Designing a minibinder against an archaeal hydrogenase maturation protease

A phenylalanine stood out on the surface of this hydrogenase maturation protease, which came from an unclassified archaeon. It sat on a helix lined with other nonpolar side chains, bordered by glutamates and asparagines. A 64-residue minibinder faced this site with a helix and neighboring strands.

The target sequence, possibly one domain of the protein: MKIISVGNEMREDDSIALELAEQIGAVKAFTNPENFINEGDEVIIVDAVDFNAEPGSVREFNTEEIAEFALSTTHNVSVFVLENFCKIIKIIGIQPKNTGYGKGLSMELKEKKEEIISQVRKLINE

The starting binder: SISLELFVKFIDENGKEYEFDLEESSSDESVTRKDLLKELISEVSELLKEHPDVVKIKIKMEKN

The predicted pose of the binder on its target:
Amino acid sequence: MKIISVGNEMREDDSIALELAEQIGAVKAFTNPENFINEGDEVIIVDAVDFNAEPGSVREFNTEEIAEFALSTTHNVSVFVLENFCKIIKIIGIQPKNTGYGKGLSMELKEKKEEIISQVRKLINE
Amino acid sequence: SISLELFVKFIDENGKEYEFDLEESSSDESVTRKDLLKELISEVSELLKEHPDVVKIKIKMEKN
């Protein structure tokens, strides 16, 4: 089983999964998860997902559920293509505050970072 | 030879549907399905740029 962090360092909170990668045991895939995934791999994807919650909220999605949120971030279509190539066990989404151009997390996510890590770890192990 | 085919559907914010049938193949023994996958991801990404009002994407893949 592989844990894959997806995100863009130049899009503020869109980098949250990358910022957590070492603490959750994930590979930093940036915007190209396909580079780190082989056919038939079992994977967990960690990503910023806008699901209309409070910033820093963490939720698990199956691949069917995430189809409705694919275009809320800059990650493009890779995940939708990959679900047909490997086994996506779950997607762990973290609600962003800001995804404008620029480096660095919002204050909201910085303040909640340790809590987010704890919640993500819990969902990885379930 | 190997091939991958994607059946792609885009649905815009008005409910209009756009369908695409994309295929990559190779007879080169050094080319893997992962190589074809990367090409297909690039192709879908380019199509999406031409349809900025898309709110849903559905994809099915056929492997040969």

All structures were computer models, and every effect on binding was predicted from their interfaces rather than measured. A script chose the substitutions. Each mutant was built on, and compared with, the best design up to that point, called the template.

Mutant 1. L37F/I41V changed the binder's helix, where Leu37 had packed against the target's Val81 and Phe85, and Ile41 against Glu34, Ser78 and Val81. The pair underperformed in silico. Phe37 spread onto the target's Glu34 and Leu82, but Val41 no longer reached Ser78, and the binder's Lys38 lost its hydrogen bond to Asn35. The redistributed bulk may have shifted the helix.

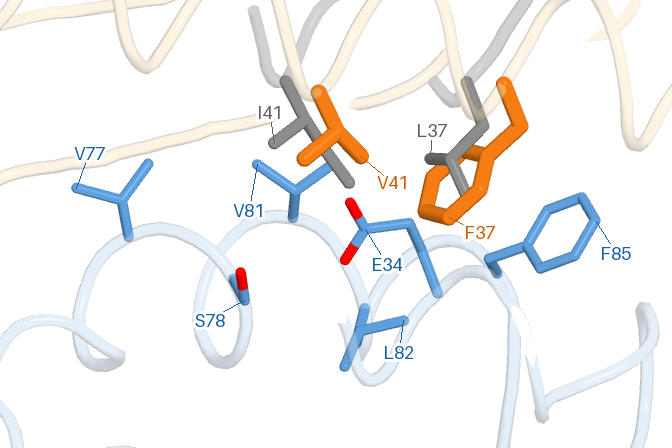
L37F/I41V near the target's Glu34, Val81 and Phe85, with old side chains gray, new ones orange and target residues blue. These views use one predicted model apiece and draw its polar contacts as dashes; the description keeps to bonds found in a majority of the models.

Mutant 2. L6Q/R33Y replaced the binder's Leu6, which lay against the target's Val81, and Arg33, which formed a salt bridge with the target's Glu39. Predicted binding fell sharply, and the complex could not be modelled with confidence. Either the polar amide at a greasy contact or the missing positive charge could have been responsible.

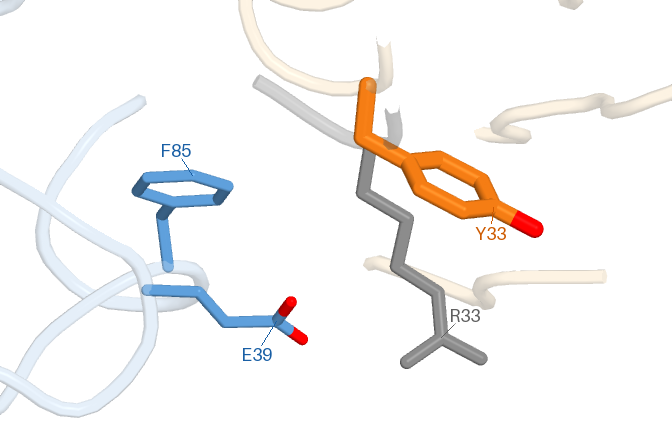
R33Y with the target's Glu39 and Phe85.

Mutant 3. I57Y put an aromatic ring on the binder's third strand, where Ile57 had touched the target's Leu71. It was predicted to diminish binding. Tyr57 hydrogen-bonded to the target's Asn76 and Val77 backbone and leaned on Val77 and Phe80. However, the binder's Ile59 lost its backbone hydrogen bond to Asn84, and Lys63 its salt bridge to Glu39, suggesting that the ring displaced the strand.

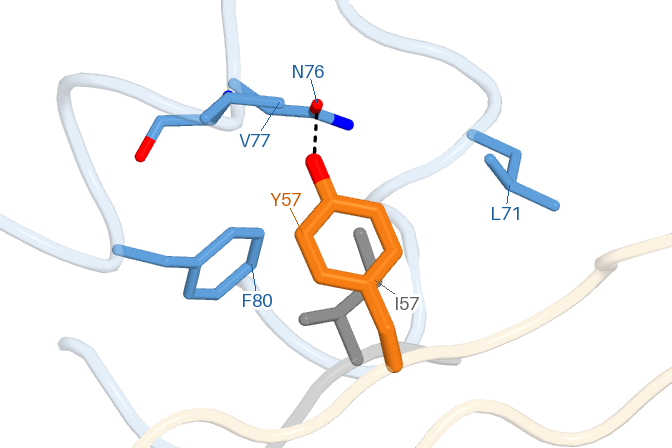
I57Y among the target's Leu71, Asn76, Val77 and Phe80.

Mutant 4. In K34I/L37F/K56Y, the binder's Lys34 had hydrogen-bonded to the target's Asn38 and the backbone of Asn35 and Ile37. Binder Leu37 had rested on Val81 and Phe85, while Lys56 only grazed Glu68 and Leu71. The mutant badly underperformed in silico and gave no reliable pose. Isoleucine cannot make lysine's side-chain hydrogen bonds, a plausible cause, though the other substitutions may have contributed.

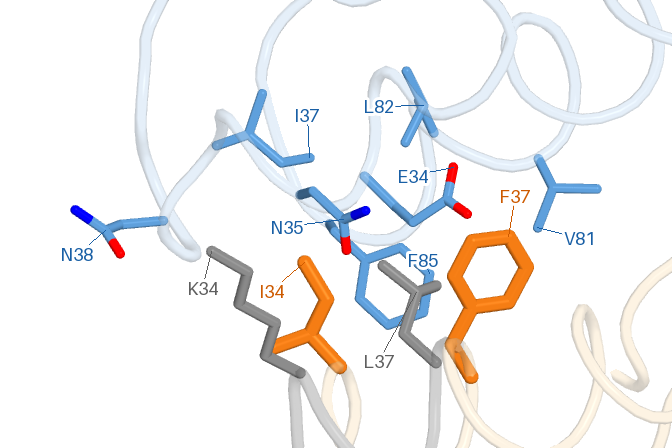
K34I/L37F beside the target's Asn35, Ile37, Asn38, Val81 and Phe85.

Mutant 5. K63L altered a loop near the binder's end, where Lys63 had paired with the target's Glu39. The model predicted weaker binding. Leu63 hardly reached the glutamate, so the lost charge pair was the likely cost in this template.

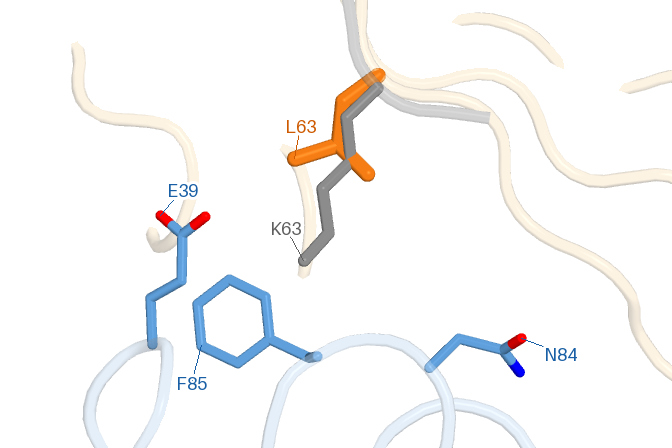
K63L with the target's Glu39, Asn84 and Phe85.

Mutant 6. R33G removed the side chain of the binder's Arg33, the other partner of the target's Glu39. This single substitution was predicted to diminish binding severely, and no trustworthy pose emerged. The salt bridge probably helped anchor the binder, although glycine may also have destabilized its helix.

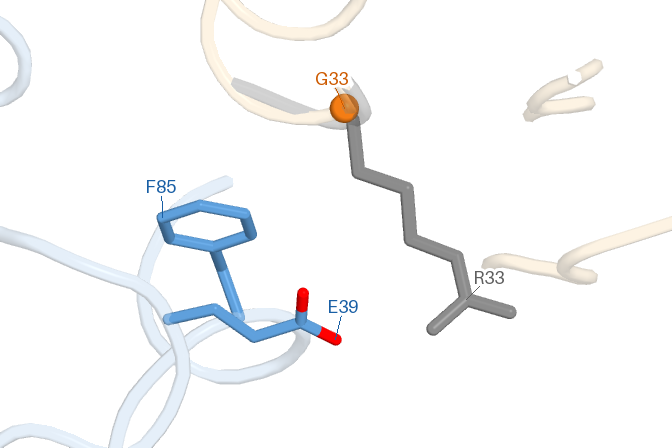
R33G alongside the target's Glu39 and Phe85.

Mutant 7. L6F/L48F/K60A changed the binder's Leu6, which packed on the target's Val81, along with Leu48 and Lys60, which merely brushed Leu71 and Val77, and Asn84, respectively. The combination underperformed in silico. Phe6 kept the Val81 contact, Phe48 settled onto Leu71 and Val77, and Ala60 stayed peripheral. The binder's Val44 gained Val81 as Leu37 lost it. These contacts did not clearly explain the decline.

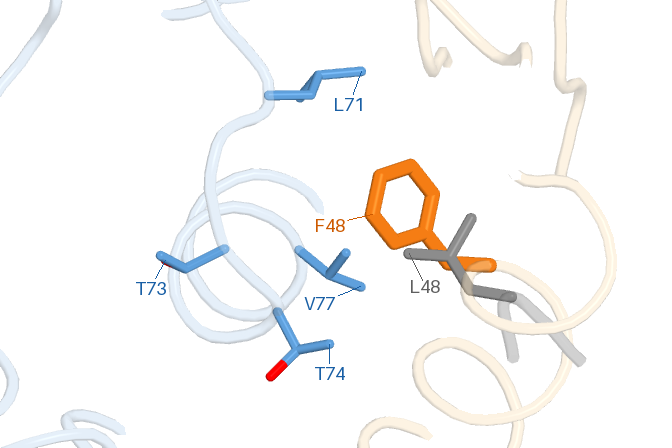
L48F near the target's Leu71, Thr73, Thr74 and Val77.

Mutant 8. I41T/I57E introduced polar groups at the binder's Ile41, which had covered the target's Glu34, Ser78 and Val81, and Ile57, which had met Leu71. Computed binding was far poorer, with no dependable placement of the binder. Burying a hydroxyl or a charge against nonpolar surface is costly, and either might have been enough.

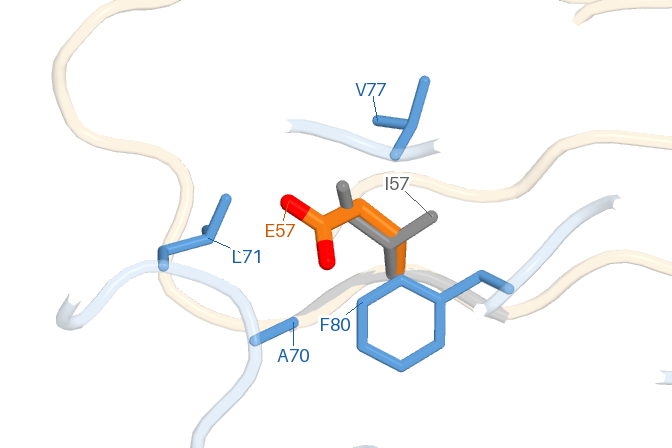
I57E, overlaid on the template's pose, with the target's Ala70, Leu71, Val77 and Phe80.

Mutant 9. I59V/M61T shortened the binder's Ile59, which packed on the target's Phe80 and Val81 and made a backbone hydrogen bond to Asn84, and Met61, which lay on Asn84. The pair was predicted to boost binding greatly and became the template. Val59 kept the old contacts, Thr61 added the target's Phe85, and the binder's Leu4 and Leu6 also reached that ring. Smaller side chains may have let the sheet settle closer, though neither was tested alone. The gain came despite losing the Lys63 salt bridge, Leu37's contact with Val81 and Lys34's hydrogen bond to the target's Ile37.

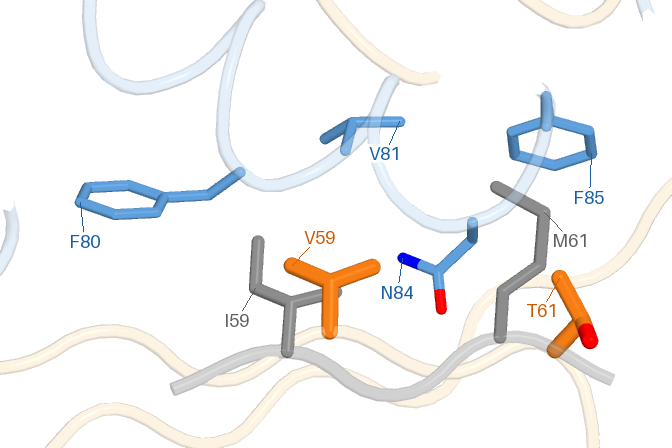
I59V/M61T against the target's Phe80, Val81, Asn84 and Phe85.

Mutant 10. L4I swapped isomers on the binder's first strand, where Leu4 now touched the target's Phe85. It outperformed the template in silico and was carried forward. Ile4 touched the same ring, so the contacts offered no explanation. Isoleucine's branch close to the backbone suits strands, which may have helped.

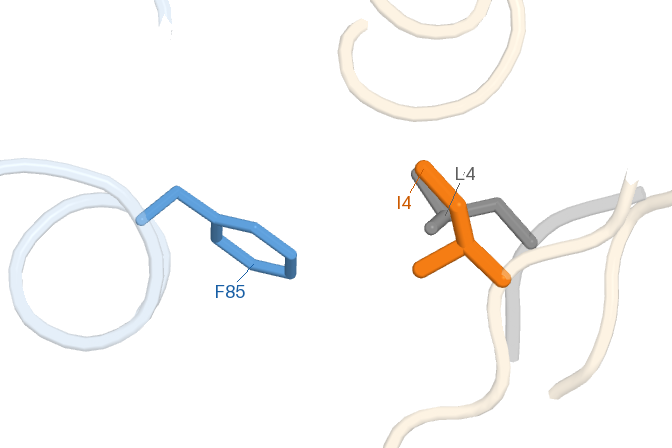
L4I next to the target's Phe85.

Mutant 11. K38S/I41L/T61K replaced the binder's Lys38, hydrogen-bonded to the target's Asn35; Ile41, nestled among Glu34, Ser78, Val81 and Leu82; and Thr61, resting on Asn84 and Phe85. A large loss of binding was predicted. Ser38 switched to Glu34, Leu41 traded Leu82 for Val77, and Lys61 added a salt bridge to Glu39. The binder's Lys34 also lost its hydrogen bond to the Asn35 backbone, and Leu6 left Val81. The new charge pair apparently could not offset these rearrangements.

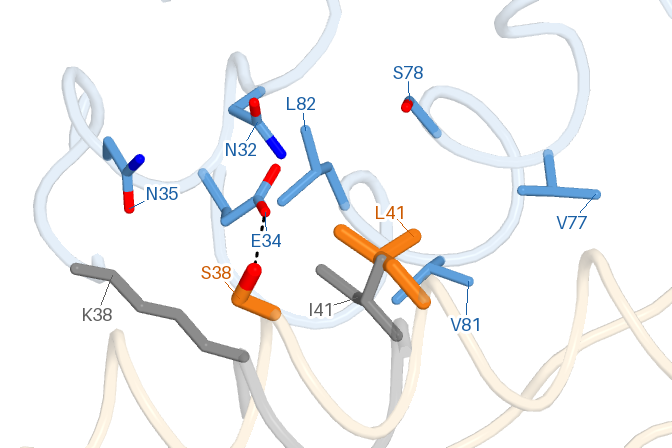
I41L/K38S with the target's Glu34, Asn35, Val77, Ser78, Val81 and Leu82.

Mutant 12. L37W enlarged the binder's Leu37, which in this template packed only on the target's Phe85. It underperformed by a wide margin in silico, even though Trp37 touched Val81 and Asn84 as well. The indole was probably too bulky for the space, in keeping with the earlier mutants carrying phenylalanine here.

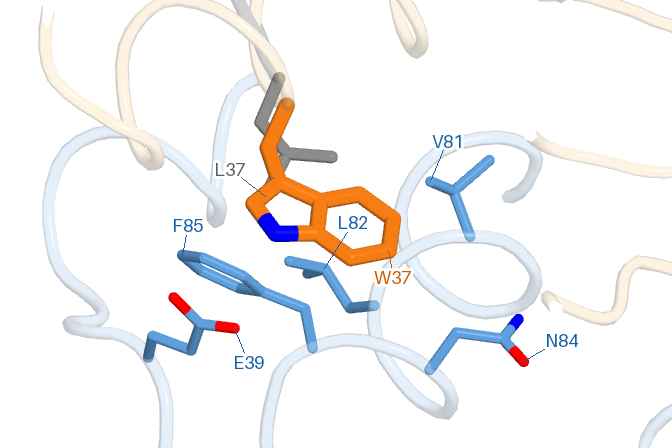
L37W beside the target's Val81, Asn84 and Phe85.

Mutant 13. K38R/I41V revisited the binder's Lys38, on the target's Asn35, and Ile41, on Glu34, Ser78, Val81 and Leu82. These substitutions were predicted to diminish binding. Arg38 left Asn35 for Glu34, and the shorter Val41 fell short of Leu82. Both changes were chemically conservative, yet each gave up a contact that may have mattered.

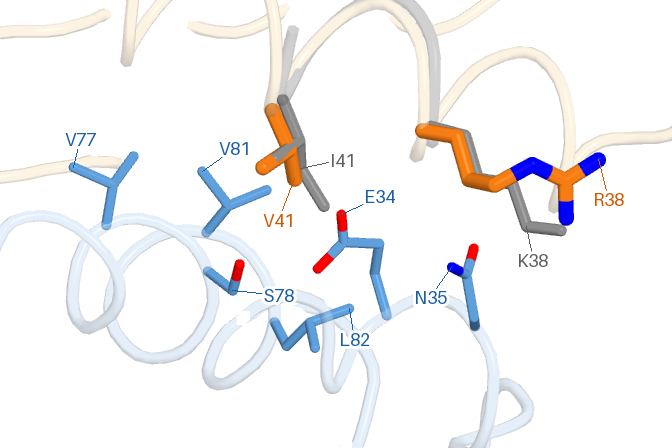
I41V/K38R near the target's Glu34, Asn35, Ser78, Val81 and Leu82.

Mutant 14. K38R/V59A again changed the binder's Lys38, partner of the target's Asn35, together with Val59, which packed on Phe80 and Val81. Modelled binding dropped steeply. This time Arg38 held a hydrogen bond to Asn35. Ala59 kept its backbone bond to Asn84 but lost the nonpolar packing, making it the likelier culprit: valine had fitted here, while a lone methyl group seemed too small.

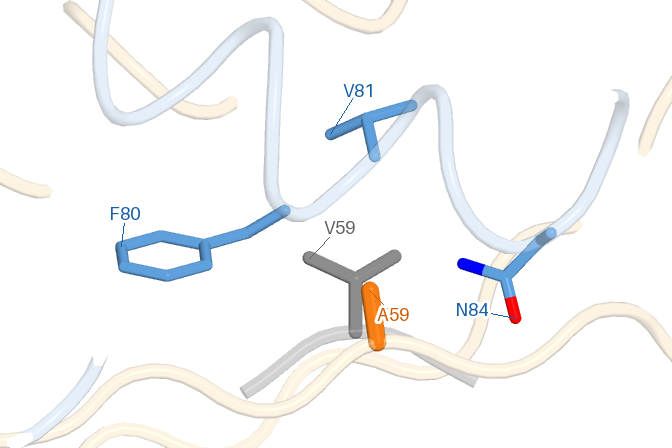
V59A facing the target's Phe80, Val81 and Asn84.

Mutant 15. L37I/L48F/K56R changed the binder's Leu37, on the target's Phe85; Leu48, barely reaching Leu71 and Val77; and Lys56, which now packed on Ala67 and paired with Glu68. The trio outperformed the template in silico and replaced it. Ile37 kept Phe85 and added Glu39, Phe48 covered Leu71 and Val77, and Arg56 made only glancing contact. The binder's Lys38 also gained Glu34, and Val44 gained Val81. Better packing probably outweighed the lost salt bridge, but no substitution could be credited alone, and L48F had also appeared in the unsuccessful mutant 7.

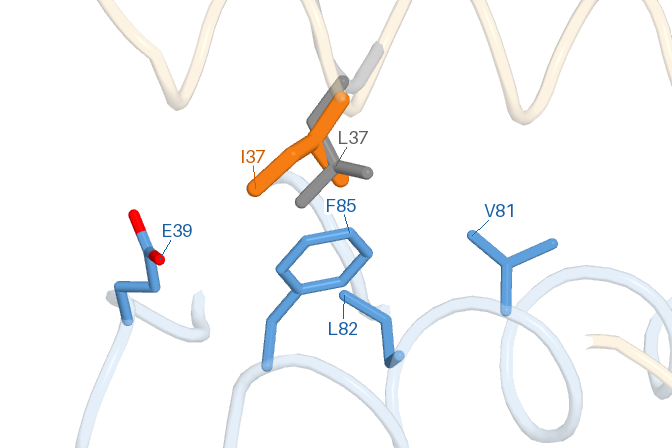
L37I with the target's Glu39, Val81, Leu82 and Phe85.

Mutant 16. R33M/S45A/V54I replaced the binder's Arg33, still paired with the target's Glu39, plus Ser45 and Val54, which skimmed Val77 and Leu71, respectively. The prediction was much weaker binding, without a credible pose. Methionine is long and suits helices but has no charge, so this result, like the other replacements of Arg33, pointed to the salt bridge.

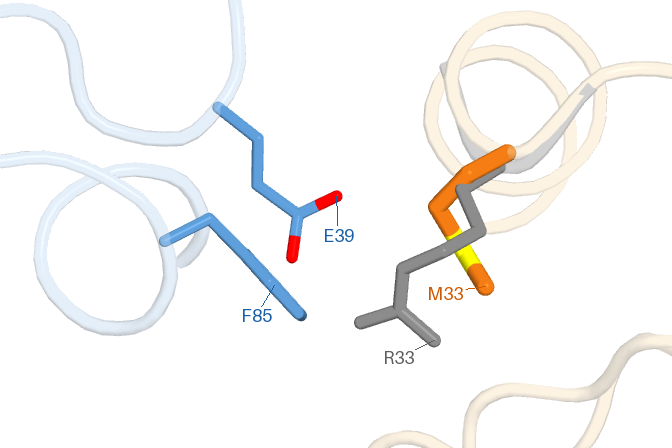
R33M, superimposed on the template's pose, with the target's Glu39 and Phe85.

Mutant 17. K60R exchanged positive side chains at the binder's Lys60, which scarcely touched the target's Asn84. Predicted binding was essentially unchanged, and the template was kept. Arg60 remained just as peripheral, which probably explained the indifference.

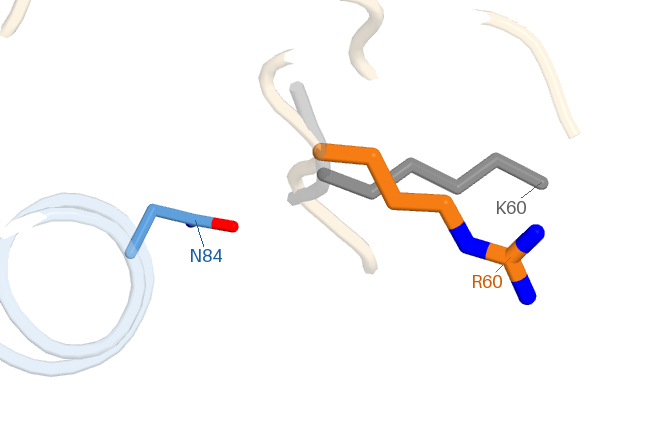
K60R near the target's Asn84.

The best design was mutant 15, carrying L4I/L37I/L48F/K56R/I59V/M61T. It far outperformed the starting binder in silico, and its interface was modelled with confidence.

Its sequence: SISIELFVKFIDENGKEYEFDLEESSSDESVTRKDLIKELISEVSELFKEHPDVVRIKVKTEKN

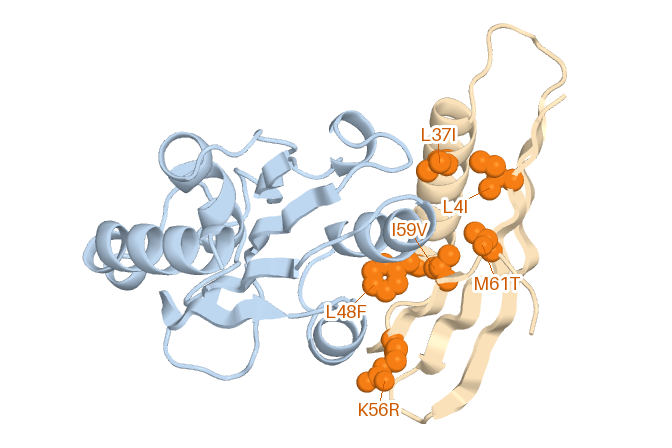
The final complex, with the target pale blue, the binder pale orange and side chains that differ from the start shown as orange spheres.

The predictions favored close, mostly aliphatic packing around the target's Val81 and Phe85. In the best design, the binder's Ile4, Leu6, Ile37 and Thr61 surrounded Phe85, while Ile41 reached Val81 and Leu82. Val59 covered Phe80 and Val81 and hydrogen-bonded through its backbone to Asn84. Farther along, binder residues Val44, Phe48 and Ile57 covered the patch formed by Val77 and Leu71, with room for an aromatic ring at position 48.

At the polar edge, the models favored Arg33 on the binder opposite the target's Glu39, with Lys34 and Lys38 supplying hydrogen bonds around Asn35 and Asn38. Salt bridges from binder positions 56 and 63 could be given up when packing changed elsewhere, and position 60 accepted lysine or arginine.

The predictions argued against removing Arg33 or placing large rings at binder positions 37 and 57. With less certainty, since these substitutions came in combinations, they also disfavored replacing Ile41, trimming position 59 to alanine, and putting polar groups at positions 6 or 57. Side chains that fitted the available space tended to fare better than those that simply touched more of the target.